A binder at this site has to cover a patch of leucine and valine side chains while accommodating the charged and polar residues around it. The site lies on helices of a PucR C-terminal helix-turn-helix domain-containing protein from Micrococcaceae, and the binder is a 63-residue minibinder. All structures and binding effects described here come from computational prediction, not laboratory measurement.

Target sequence: MENFTTAAFRHRSLWALLRDDAELAVTLRAFFDASLDVAECAKRMQLHKNTVYYRIGKVSRITDLDFGNPRHSLVALLHVQEWAGTQKEHVGQK

Starting binder: MSFKEYIKWVLILVKLAGSFVHNEEVTRVGKEIIEEVKNNRDEEKIKRLARRLKKLLYEILFQ

At the start, binder helix 1 lays K8, W9, L13, L16 and F20 across the target, from D33 to P70 and L74. Binder helix 3 sets K54, L57, L61 and F62 against target R71, L74, V75 and L78. All mutations are in the binder.

## Design 1: K8M and L61Q

The K8M/L61Q form is predicted to grip the target less tightly than the starting binder. Originally, binder K8 rests on target D33 near R44, and binder L61 on target R71, L74 and V75. The variant has no reliable pose. A polar glutamine may suit that greasy patch poorly, but the two effects cannot be separated.

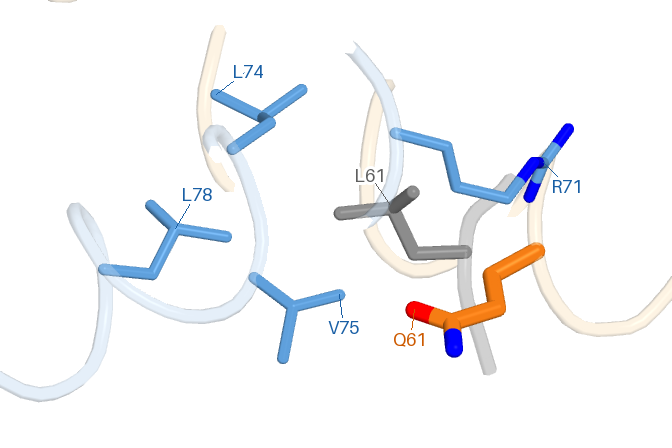
L61Q, overlaid on the earlier pose, with the old side chain in gray, the new one in orange and target R71, L74, V75 and L78 in blue. The close-ups each come from a single predicted structure, whose polar contacts are dashed; the text counts only contacts that most of the models share.

## Design 2: L53F and K54R

For L53F with K54R, the computed call is better. Binder R54 keeps the lysine's contact with target L78 and adds a hydrogen bond to target Q81, while position 53 makes no steady contact before or after. Binder W9 gains a backbone hydrogen bond to target Q81 but leaves F32, and binder L13 reaches target L78. The new hydrogen bonds may explain the gain, and both mutations carry forward.

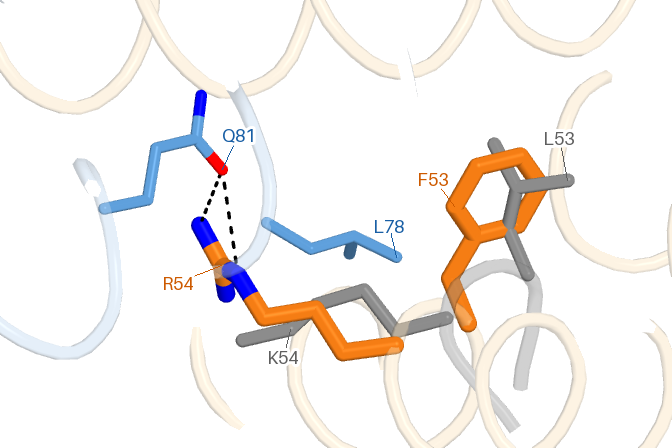
K54R and L53F, with target L78 and Q81.

## Design 3: L61Y

The binder bearing L61Y falls far below the best design so far in the prediction. The leucine sits against target R71, L74 and V75, whereas the tyrosine variant cannot be placed with confidence. The spot probably prefers a compact, nonpolar side chain.

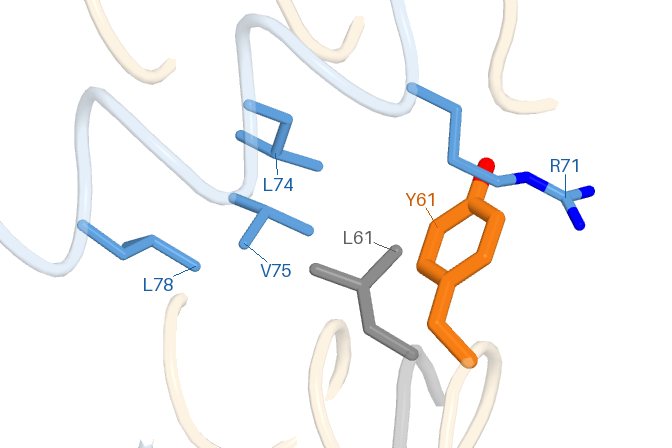
L61Y beside target R71, L74, V75 and L78.

## Design 4: Y58L and I60R

Once Y58L and I60R are introduced on helix 3, the modelled interaction weakens sharply. Binder Y58 touches target R10 and L78, and leucine keeps only the latter. Binder position 60 just grazes target R71 either way. Lost ring packing or added positive charge could matter, but the contacts change little for so large a drop.

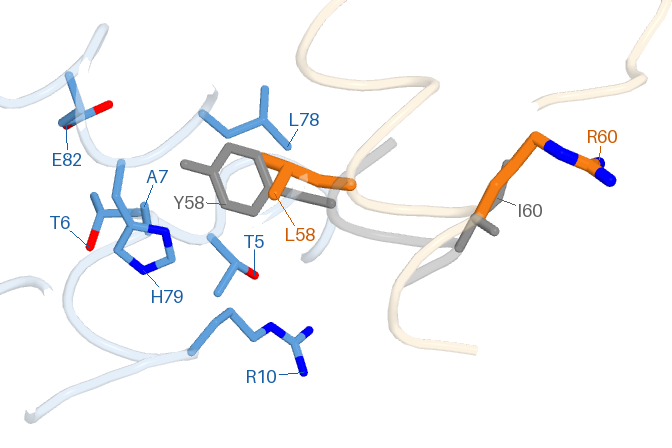
Y58L and I60R, with target residues including R10, L78, H79 and E82.

## Design 5: Y58W and F62W

The Y58W/F62W form is expected to hold the target less tightly. Both tryptophans keep the old contacts and reach target H79, and binder W58 also meets target A7. Binder R54, however, loses its hydrogen bond to target Q81, which may outweigh the extra packing.

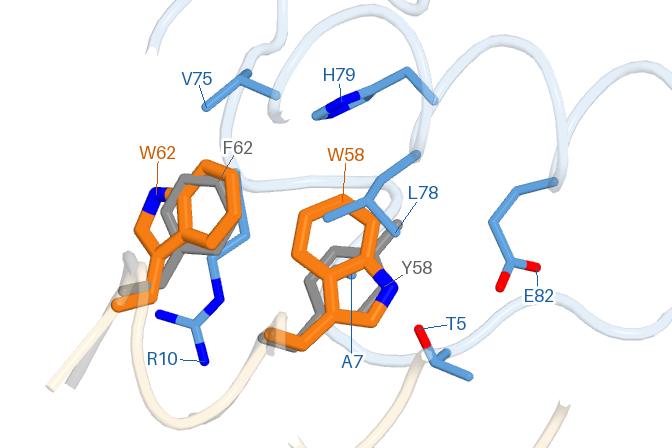
Y58W and F62W, with target residues including A7, R10, V75, L78 and H79.

## Design 6: L16S and R54Q

For L16S with R54Q, the predicted verdict is far worse. Binder L16 normally covers target S73, L74 and L77, while binder R54 engages target L78 and Q81. No dependable pose emerges with the shorter polar replacements, and either could be responsible.

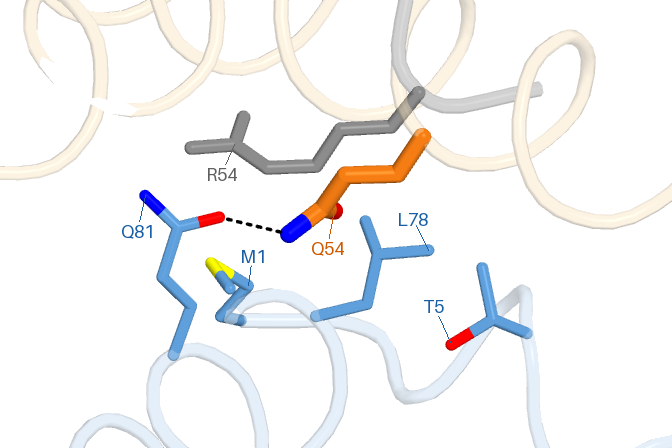
R54Q, with target M1, T5, L78 and Q81.

## Design 7: L57R

The binder bearing L57R is predicted to underperform the best design so far by a wide margin. Binder L57 lies against target L74 and L78, and with arginine the binding mode becomes uncertain. Burying a charge between two leucines is the likely cost.

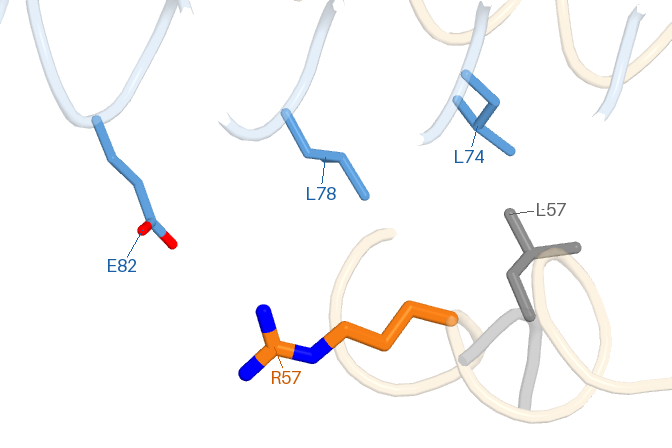
L57R near target L74, L78 and E82.

## Design 8: W9Y

With W9Y in place, the computed interaction weakens greatly. The tryptophan leans on target R29 and Q81, with a backbone hydrogen bond to the latter. Tyrosine is also aromatic, yet it yields no trustworthy pose, so there are no new contacts to explain the loss.

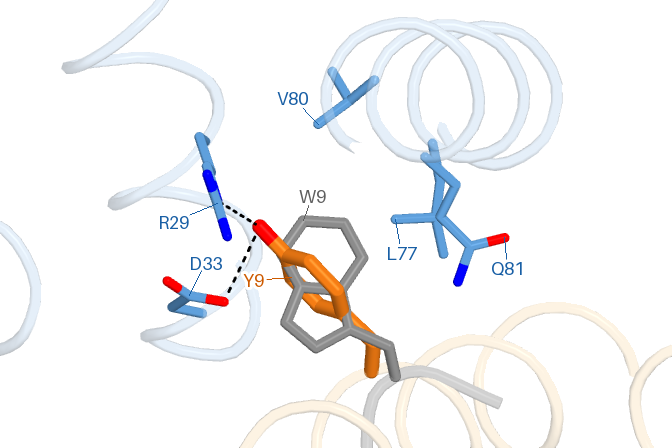
W9Y among target R29, D33, L77, V80 and Q81.

## Design 9: L16M and A17K

The L16M/A17K form grips the target far less tightly in the model, and its placement is unresolved. Beforehand, binder L16 contacts target S73, L74 and L77, and binder A17 tucks against target L74. A long, charged lysine plausibly fits badly there, though the methionine may contribute.

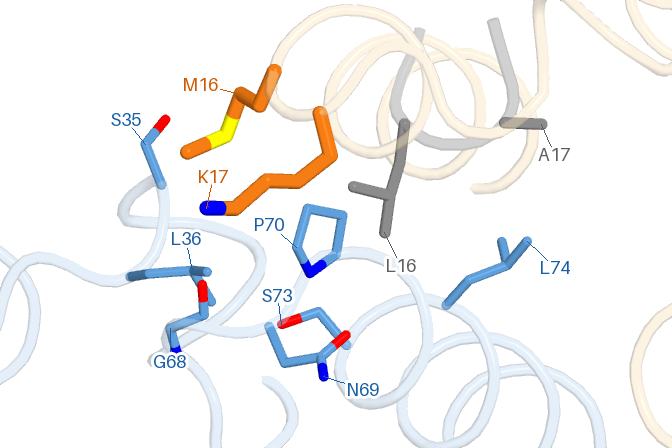
L16M and A17K, overlaid on the earlier pose, with target residues including P70, S73 and L74.

## Design 10: K8E

For K8E, the computed call is no real difference, and the mutation is not kept. Glutamate removes the positive charge close to target R44 but forms no lasting contact of its own. That repulsion therefore seems to cost little.

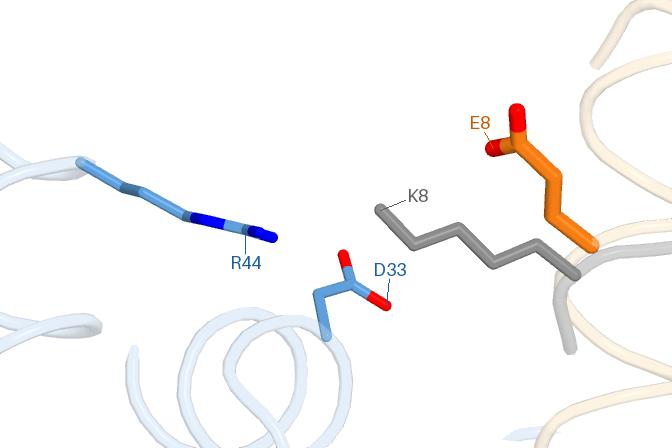
K8E, with target D33 and R44.

## Design 11: L57K

The binder bearing L57K is predicted to trail far behind the best design so far. The leucine's packing on target L74 and L78 gives way to an uncertain pose. As with arginine, this suggests that the hydrophobic contact cannot accommodate a positive charge.

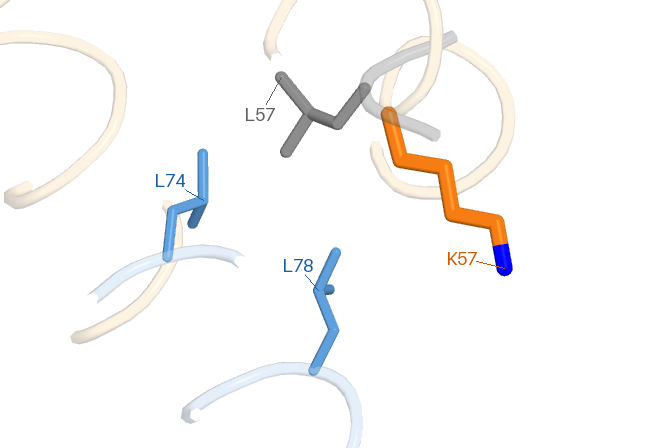
L57K beside target L74 and L78.

## Design 12: R54K and I60V

Once R54K and I60V are introduced, the predicted interaction weakens substantially. Binder K54 still touches target L78 and hydrogen-bonds to Q81, and binder V60 skims target R71 as isoleucine does. Elsewhere, binder W9 loses its backbone hydrogen bond to target Q81, and binder Y58 leaves target R10. The mutated positions' own contacts do not explain the drop, so the effect may be indirect.

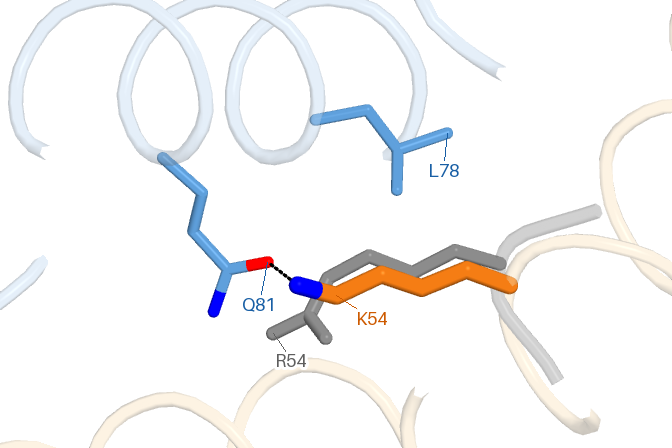
R54K, with target L78 and Q81.

## Design 13: W9Q

The W9Q form is predicted to grip the target far more tightly. Glutamine gives up the ring's packing on target R29 and Q81 for hydrogen bonds to target D33 and Q81, and the backbone hydrogen bond remains. An amide that both donates and accepts hydrogen bonds appears to match this polar edge better than either aromatic ring. W9Q carries forward.

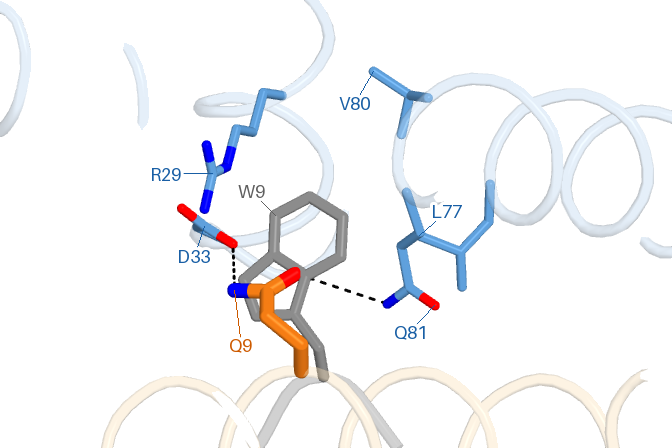
W9Q among target R29, D33, L77, V80 and Q81.

## Design 14: A17F and R54F

For A17F with R54F, the modelled verdict is far worse, with no convincing bound arrangement. At binder position 17, a ring may crowd the alanine's contact with target L74. At binder position 54, it cannot reproduce the arginine's hydrogen bond to target Q81. Either change could account for the loss.

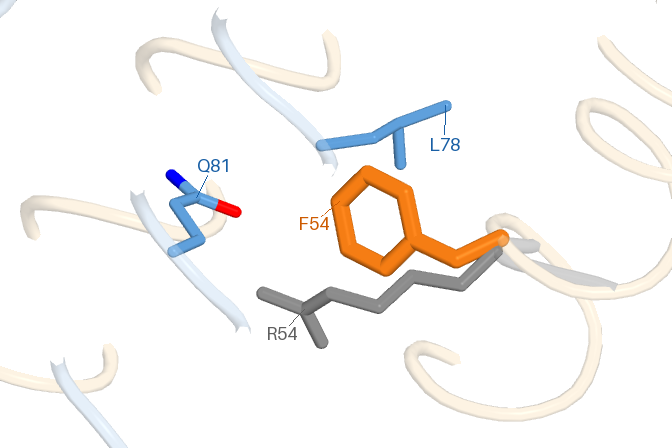
R54F, overlaid on the earlier pose, with target L78 and Q81.

## Design 15: K8R and F20V

The binder bearing K8R and F20V is predicted to outperform the best design so far. Binder R8 gains a salt bridge with target D33 while staying near R44. Binder V20 keeps the phenylalanine's contacts with target P70, R71 and L74, though binder L61 leaves target V75. The salt bridge is a plausible source of the gain, but neither mutation is tested alone. Both carry forward.

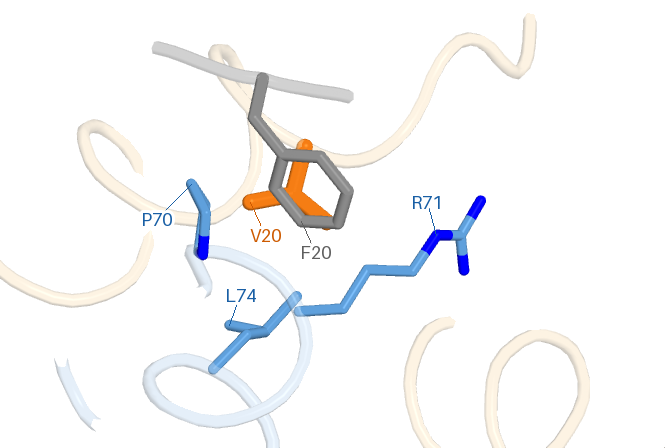
F20V beside target P70, R71 and L74.

## Design 16: L13Q and Y58K

With L13Q and Y58K in place, the computed interaction weakens severely and the pose becomes unreliable. Previously, binder L13 covers target L77 and L78, while binder Y58 touches target L78 and hydrogen-bonds to E82. Both mutations put more polar groups by these leucines, which probably undermines the packing.

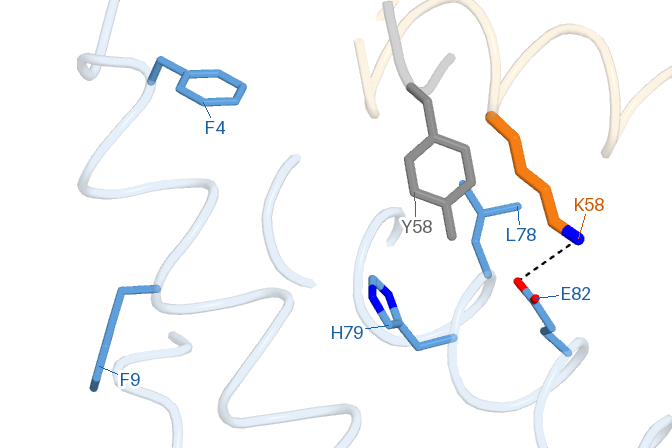
Y58K, with target F4, F9, L78, H79 and E82.

## Design 17: R8L and A17E

The R8L/A17E form is expected to hold the target far less tightly. Binder position 8 loses its salt bridge to target D33, and binder E17 puts a charge where alanine meets target L74. Binder Q9 also loses its side-chain hydrogen bonds to target D33 and Q81. These changes apparently outweigh any relief from binder E5 no longer sitting near target D33.

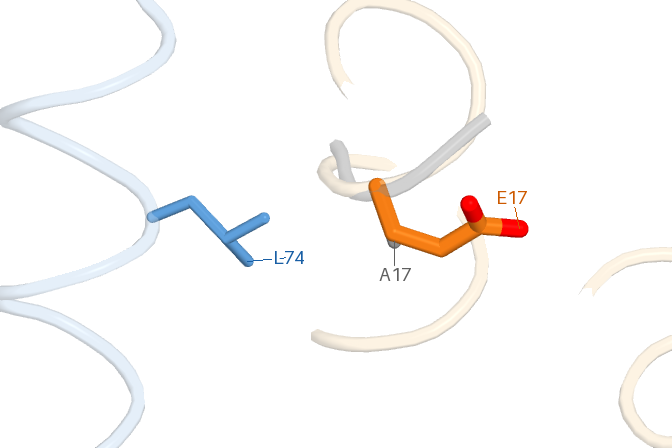
A17E beside target L74.

## Design 18: Y58F and E59D

For Y58F with E59D, the predicted call is about the same, and neither is kept. Binder F58 stays on target L78 and trades the hydrogen bond to target E82 for packing on target T6, A7 and R10. Binder position 59 has no steady contact in either form. The tyrosine hydroxyl thus looks dispensable.

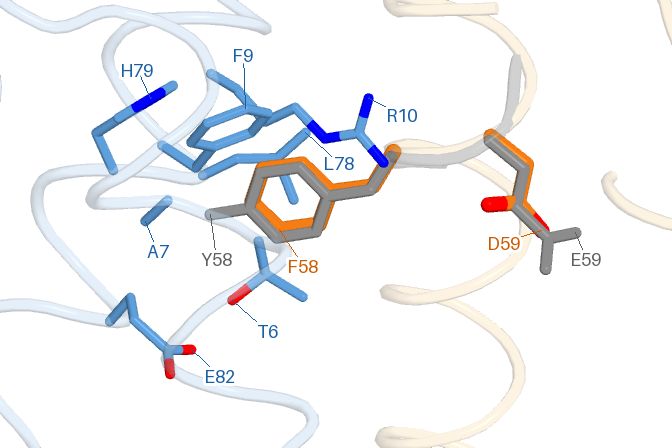
Y58F and E59D, with target residues including T6, A7, R10, L78 and E82.

## What the predictions favor

The best design overall is design 15, which carries K8R, W9Q, F20V, L53F and K54R. Its interface is confidently modelled, and it is predicted to bind far better than the start.

Final binder: MSFKEYIRQVLILVKLAGSVVHNEEVTRVGKEIIEEVKNNRDEEKIKRLARRFRKLLYEILFQ

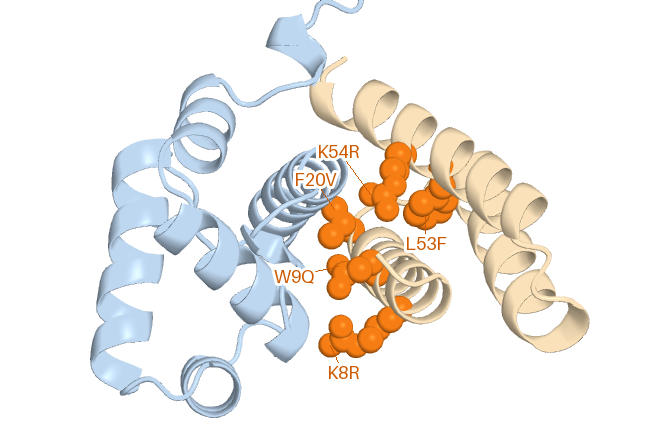
The whole final complex, with the target in pale blue, the binder in pale orange and side chains that differ from the start as orange spheres.

The predictions favor a nonpolar core over target L74, L77 and L78, supplied by leucines at binder positions 13, 16, 57 and 61 and a small alanine at 17. The evidence is most direct at 57 and 61, each of which is mutated alone. Valine suffices at binder position 20, and tyrosine or phenylalanine suits 58.

At the polar edge, they favor partners for target D33 and Q81. Glutamine at binder position 9 gives the clearest gain, and the arginines at 8 and 54 each arrive in a favorable pair of mutations. They disfavor charged, polar or bulky replacements in the core, and extra packing that comes at the expense of a hydrogen bond to target Q81.